User: How does a small protein grip a surface where aromatic and aliphatic side chains lie among charged ones? It has to cover the greasy parts without leaving buried polar groups unpaired. My target is a bacterial nitrile hydratase beta subunit domain-containing protein, and my design is a 90-residue minibinder.

Target: MITRTELESGHPAPGSLAATLATPAVTAAMVPALVTRRNSARRDAAVSPRFKVGQRVRARNIHPTGHTRLPRYARGKHGVISRDHGVFLFPDTNAAFLGEKPQHVYSVRFAARELWGEHASARDFIHLDMWDDYLERA

Starting binder: SIQAEFGGIANPSMDDIESLALAVGWEIESRDDDDEMMTVVSENAQIIIGRNDDGTLDAPVRYRADGRWKYALADGISMAQLVAILEEVR

A model of the two together, with the target as the first chain:
């Protein structure tokens, strides 16, 4: 049972977890918020990007055994680089105390059909932020 | 209630996730036990549910609202959060 005041009041929207999760519908705010609020993950290392905006990529189909920011539903999926956010520490190695392995983080545009299949609109896209290590040339 | 029956499961199996979806009234569109992924559908929504090793779930949603399709990401959520999504978005 959800006992939060928002959910107990019966207002049209505040008790809706799904409506809260849907606004905003695209996760672009997730990575800008991380970069803006927690700029401590950004690094000044001289790392050349492997990909450029417009390049087709594939999220690697891997199952890391430790901490990862590679969402399960994106693994093996094809997308297009839409933005290069610059260089950040790599959560997977940093959380394991194996070094920061600074690398580029890209915004990758995935077609909704690539993720949800044929019933999704062919005109809909979502953006996921992807560390360089999660990506390969498609 | 659905929350009482399912919401406290800390490390749900694929069968737990399927039973939950069916209990709320969703249809199972596909299930892949090797990848631990399940897609569930309703008249108004589709959710891709992936089971993580730590018992959390990734559950991106596409759903109809305001005469259009909208999208939400729900990464690393609990069964209690999944129950809420399934009940609200259906």

Advisor: Each candidate can be compared with the working design, meaning the best binder so far. All structures and binding effects here are computed predictions, not experimental measurements.

User: The first candidate has M37Y, R62V and I85W. On the binder's strands, M37 rests against target R72 and Y73, while R62 contacts target W116, H119 and A120 and hydrogen-bonds to the H119 backbone. Helical I85 touches target L17. Does this candidate give the target a stronger partner?

Advisor: No, a far weaker one is predicted, with no reliable bound arrangement. Losing the reach and hydrogen bond of R62 may matter, but the three substitutions cannot be separated.

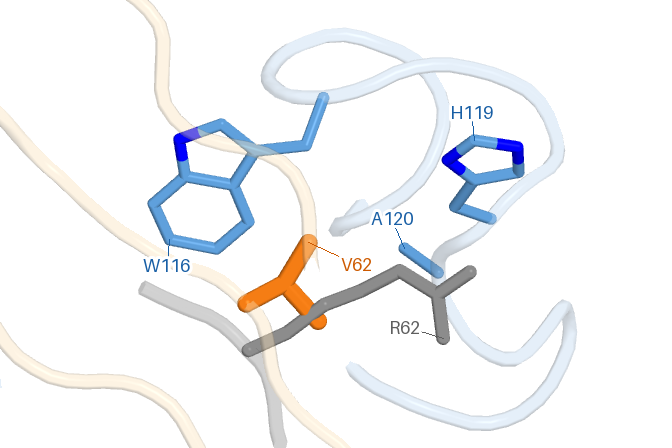
R62V beside target W116, H119 and A120, with the old side chain gray, the new one orange and target residues blue. Each close-up shows one of several predicted models, with close polar atoms joined by dashes; the text follows the consensus of the predictions, so the two can differ.

User: Next are L73P, D75N and E88A. On binder strand 5, L73 touches target I126 and D75 hydrogen-bonds to target Y73; helical E88 grazes target L17 and A18. Should this candidate keep, gain or lose binding?

Advisor: It is likely to lose binding. The binder shifts, and its P73 only brushes target Y73 and L128. N75 keeps the hydrogen bond and adds target P71, while A88 has no lasting contact. Binder A72 also leaves target L21, so poorer nonpolar packing is a possible cause.

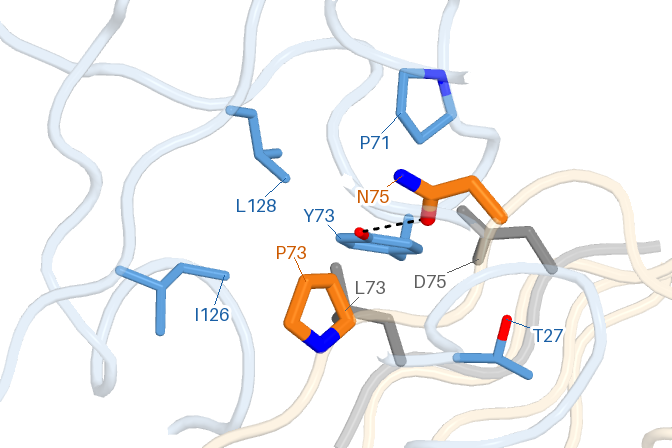
D75N and L73P with target P71, Y73, I126 and L128.

User: R62P alone replaces the strand 4 arginine that reaches target W116, H119 and A120. Should it bind worse than the working design?

Advisor: Yes, far worse in the prediction, and no convincing complex forms. Proline cannot reproduce arginine's long side chain or its hydrogen bond, and it may also distort the strand.

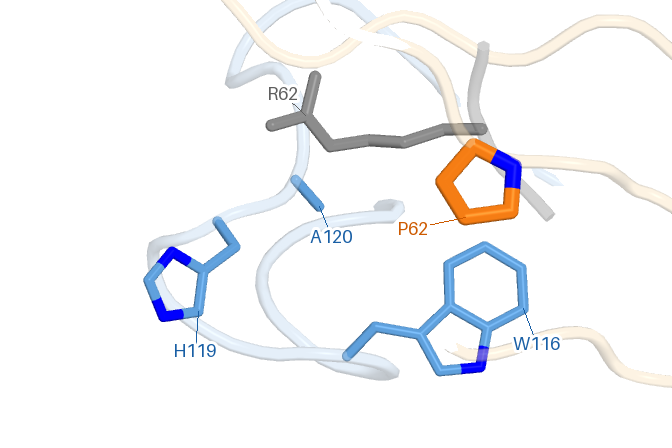
R62P with target W116, H119 and A120.

User: Consider Q46E, V61D and I85V. Binder Q46, on strand 3, lies against target W116 and bonds to its backbone; V61 grazes that tryptophan, and I85 touches target L17. Is this candidate going to bind worse?

Advisor: Yes, it is expected to bind far worse, and its placement is uncertain. Two new negative charges near the tryptophan could be costly to strip of water, though neither is tested alone.

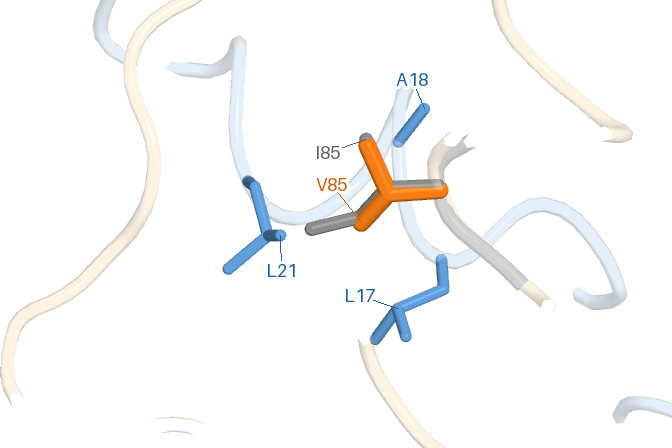
I85V laid onto the earlier design's pose, near target L17, A18 and L21.

User: Is L73Q, replacing the binder leucine against target I126, likely to strengthen binding?

Advisor: No, it probably weakens it. The glutamine hydrogen-bonds to target Y73, but the binder moves and loses both that I126 contact and the packing of its A72 against target L21. The polar bond apparently does not repay the lost hydrophobic contact.

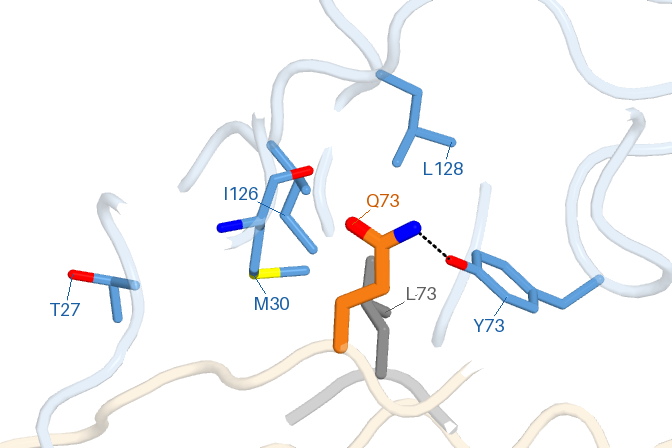
L73Q among target M30, Y73, I126 and L128.

User: Binder P60, on strand 4, sits against target Y73 and W116. True or false: P60A strengthens binding.

Advisor: True, predicted binding improves greatly, and this becomes the working design. A60 keeps both aromatic contacts and adds a hydrogen bond from its backbone to target W116. The binder resettles, bringing its I48 against target Y73 and its D58 against target P71 and R72. Removing the proline ring frees a backbone NH and probably lets the strand fit more closely.

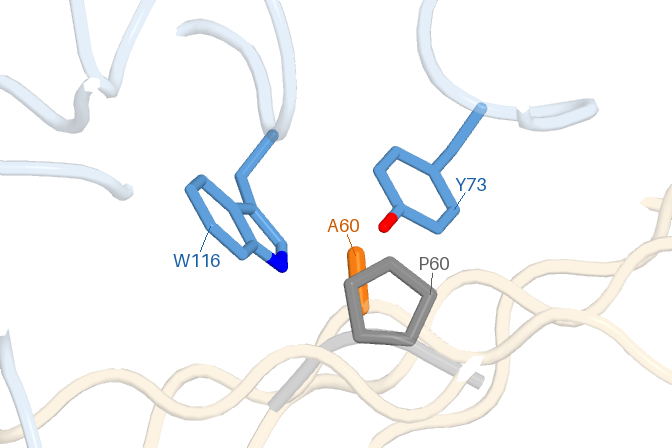
P60A with target Y73 and W116.

User: Now take M37Y, A60W and Y71R. Binder M37 touches target R72 and Y73, and A60 meets the two aromatics. Binder Y71, on strand 5, contacts target A112, W116 and I126 and hydrogen-bonds to target D124. Is this a stronger partner?

Advisor: No, it is modelled as far weaker. Y37 moves to target W116, W60 reaches target L7, W116, D124 and I126, and R71 forms a salt bridge with D124. Meanwhile, binder D35 and Q46 lose their hydrogen bonds to target R72 and W116. The new contacts seem to come at the expense of the original fit.

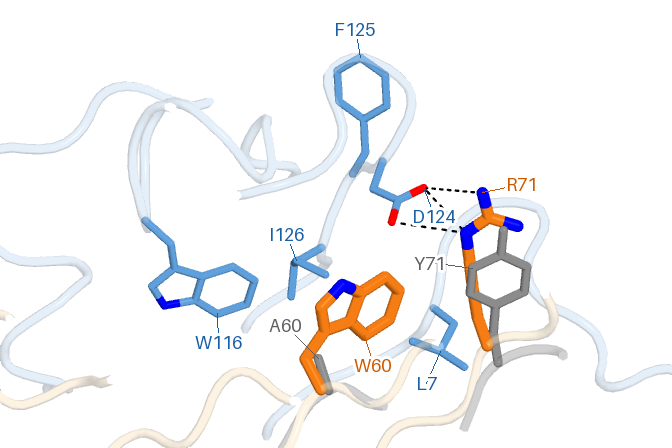
Y71R and A60W near target L7, W116, D124 and I126, with the old binder laid onto the new pose.

User: A65K changes a strand 4 residue with no persistent target contact. Is it expected to keep, gain or lose binding?

Advisor: It is likely to keep it. Although the pose shifts, lysine finds no steady partner either, which may explain the indifference. The working design retains A65.

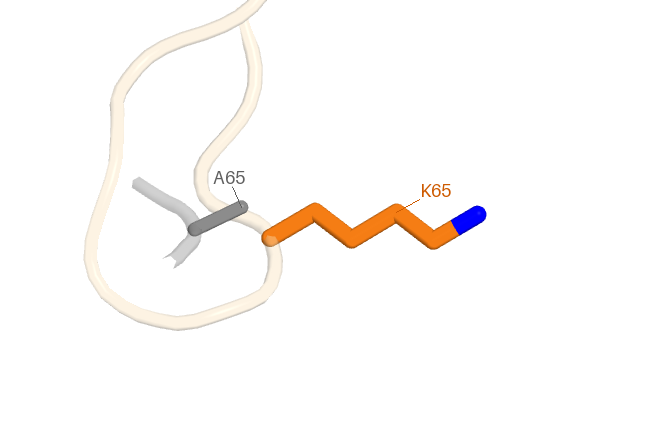
A65K, with no target residue close enough to be drawn.

User: Binder Q81, on helix 3, has no stable target contact in the working design. Should Q81E bind worse?

Advisor: No, it should bind about the same, and it is not carried forward. E81 is also unengaged. The binder shifts and its I85 leaves target L17, suggesting that this contact is dispensable.

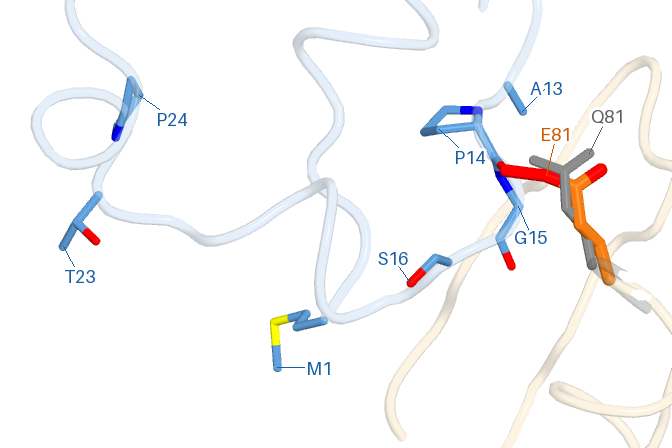
Q81E near target A13, P14, S16, T23 and P24.

User: Binder Y63, on strand 4, only skims target L17. Is Y63E going to bind worse?

Advisor: Yes, far worse by prediction. E63 makes no lasting contact, and the pose changes. The contacts do not explain so large a loss; perhaps the tyrosine supports the binder's own fold.

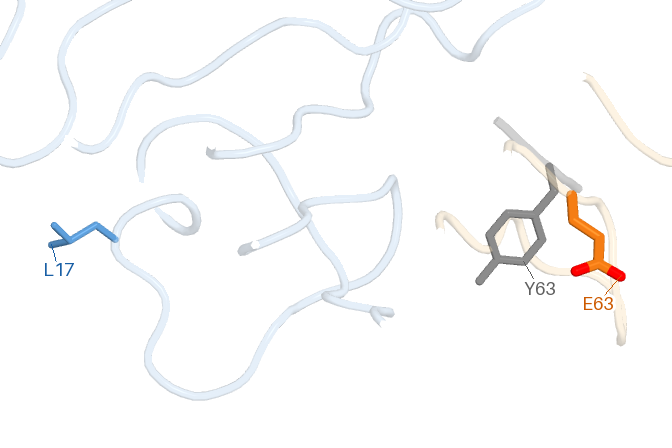
Y63E with target L17.

User: What about A60P, K70R and E88A? Binder A60 meets target Y73 and W116, K70 on strand 5 has no regular partner, and E88 now rests on target L17. Are they likely to strengthen binding?

Advisor: No, they probably weaken it greatly. P60 touches both aromatics but lacks the backbone hydrogen bond, and neither R70 nor A88 engages the target. Binder I48 and D58 lose packing too. The restored proline is the likeliest cause, given the effect of P60A alone.

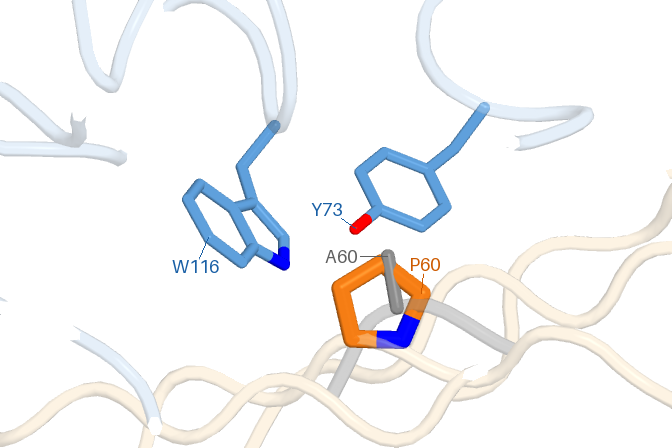
A60P with target Y73 and W116.

User: Binder M37, on strand 2, leans on target R72 and Y73. True or false: M37Q strengthens binding.

Advisor: False; computed binding is essentially unchanged. Glutamine only grazes those residues, so the methionine's packing seems to contribute little. The working design keeps M37.

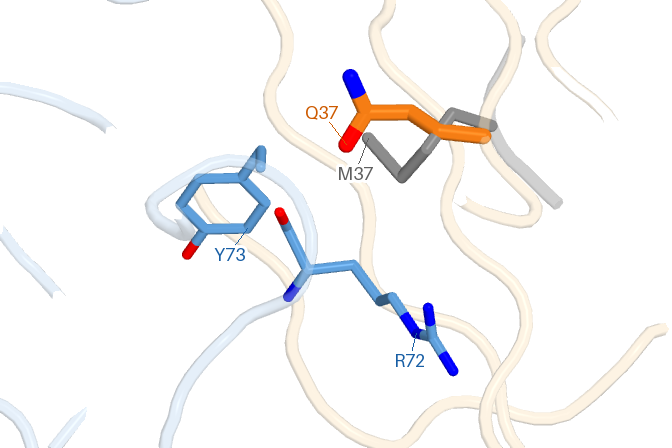
M37Q with target R72 and Y73.

User: Binder G50, on strand 3, lightly touches target R72. Does G50Q make a stronger partner?

Advisor: No, a much weaker one is predicted. Q50 presses against target R72 and bonds to the backbone of target Y73, but the binder is displaced. Its D58 loses target P71 and the bond to R72's backbone, and its I48 loses target L115. Glycine probably leaves room for close approach.

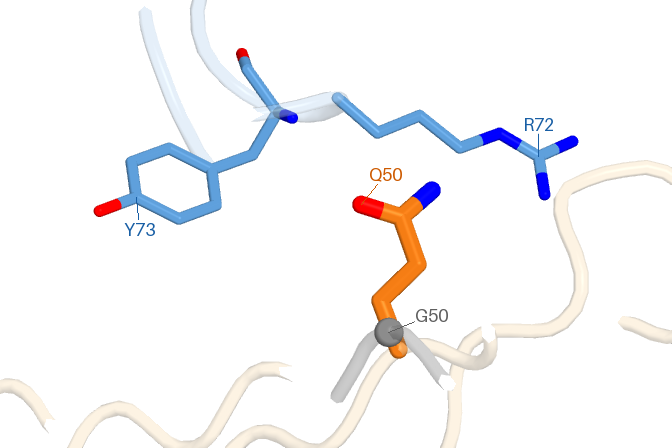
G50Q with target R72 and Y73.

User: Another candidate combines I48M, R62L and I85F. Binder I48, on strand 3, contacts target Y73, L115 and W116; R62 contacts target W116 and A120; I85 contacts target L17. Should it keep, gain or lose binding?

Advisor: It is likely to lose a great deal. M48 keeps target L115 and W116 but not Y73, L62 lies against target W116, H119 and A120, and F85 has no steady contact. Binder Q46 also stops packing against W116. Hydrophobicity alone seems insufficient, though no single substitution can be blamed.

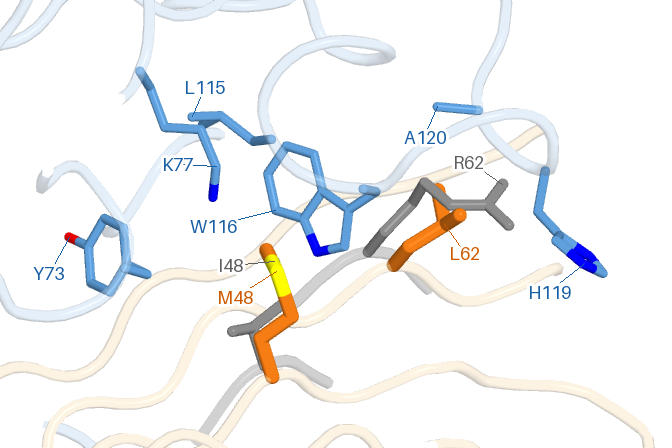
R62L and I48M with target Y73, L115, W116, H119 and A120.

User: Q81W puts a large ring at the binder's unengaged helix 3 position. Should it bind worse than the working design?

Advisor: No, about the same is expected. W81 reaches target P12 and T20, but these peripheral contacts apparently add little. Q81 stays.

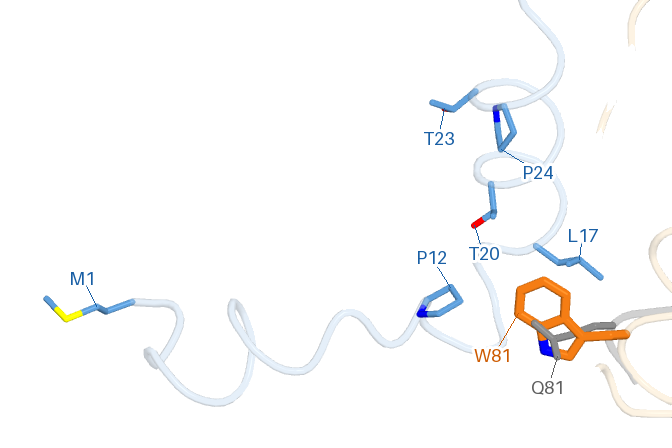
Q81W near target P12, L17, T20 and T23.

User: Take E29N, D35L and A60L. Binder E29, on strand 1, brushes target H119; the backbone of loop residue D35 bonds to target R72; A60 lies against target Y73 and W116. Is this going to bind worse?

Advisor: Yes, the prediction is far worse, with no dependable binding pose. Leucine may crowd the aromatics at binder position 60, although the other substitutions could contribute.

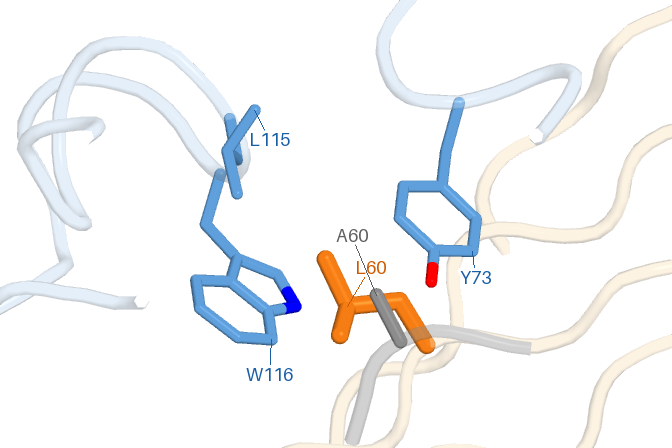
A60L with target Y73, L115 and W116.

User: Consider L73P, D75N and G76N on strand 5. Binder L73 now touches target T5, Y73 and I126, with a backbone bond to T5. D75 hydrogen-bonds to target Y73, and G76 has no regular contact. Are these likely to strengthen binding?

Advisor: Yes, that is likely, and all three enter the working design. Binder P73 sits against target I126 and L128, N75 keeps the Y73 bond and touches target P71, and N76 bonds to the backbone of target T68. As the pose shifts, binder E29 gains a hydrogen bond to target H119, Q46 now bonds to target W116 through its own backbone, and I48 leaves target Y73.

L73P and D75N lower predicted binding when combined with E88A in the starting design. The difference could come from N76, from keeping E88 or from having A60.

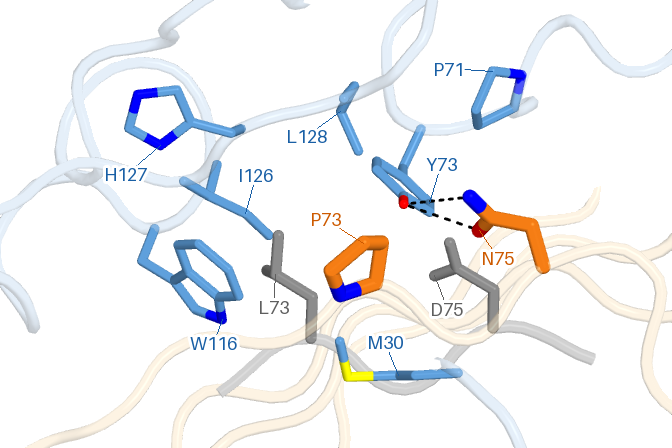
L73P and D75N with target P71, Y73, I126 and L128.

User: Now E29H, D53I and A60F. Binder E29 hydrogen-bonds to target H119, loop residue D53 skims target P64 and T65, and A60 touches target Y73 and W116. True or false: these strengthen binding.

Advisor: False; modelled binding gets far weaker, and no trustworthy pose emerges. Phenylalanine may be too large at binder position 60, as tryptophan and leucine may be, but each comes with other substitutions.

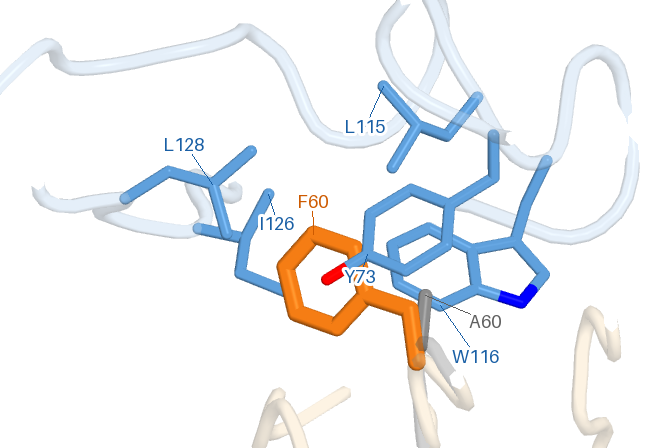
A60F laid onto the earlier design's pose, among target Y73, L115, W116, I126 and L128.

User: Which design is best overall?

Advisor: The one carrying P60A, L73P, D75N and G76N. It is predicted to bind far better than the start, with a confidently modelled interface.

Final binder: SIQAEFGGIANPSMDDIESLALAVGWEIESRDDDDEMMTVVSENAQIIIGRNDDGTLDAAVRYRADGRWKYAPANNISMAQLVAILEEVR

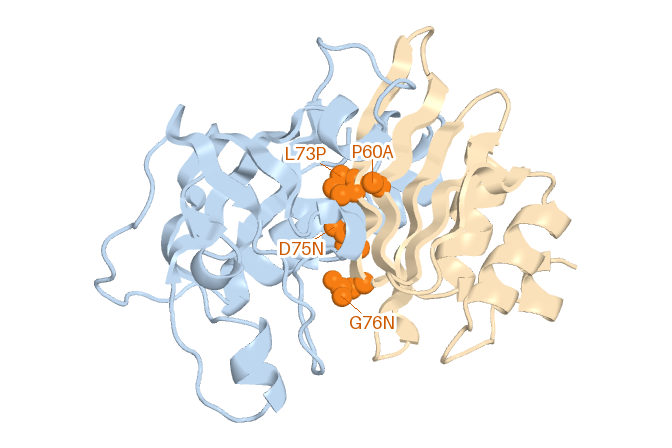
The final complex, with the target pale blue, the binder pale orange and side chains that differ from the start as orange spheres.

User: What does this target want from a binder?

Advisor: The predictions favor strands lying close against target Y73 and W116. The clearest preferences are a small alanine with a free backbone NH at binder position 60 and glycine at 50. Around them, binder I48 supplies branched hydrophobic packing, R62 reaches past target W116 to the H119 backbone, and binder Y71 combines aromatic packing with a hydrogen bond to target D124. Binder Y63, which finally rests on target T23 and V26, is strongly favored over glutamate.

Along strand 5, the favored combination is a nonpolar residue at binder position 73 against target I126 and L128, with asparagines at 75 and 76 bonding to target Y73 and the T68 backbone. Binder positions 37, 65 and 81 tolerate the single substitutions tried, without gain.

The predictions argue against proline at binder positions 60 or 62 and glutamine at 50 or 73. Less directly, they disfavor bulk at 60 and new acidic groups near target W116. Extra contacts tend not to help predicted binding when they displace the close fit around the target's two aromatics.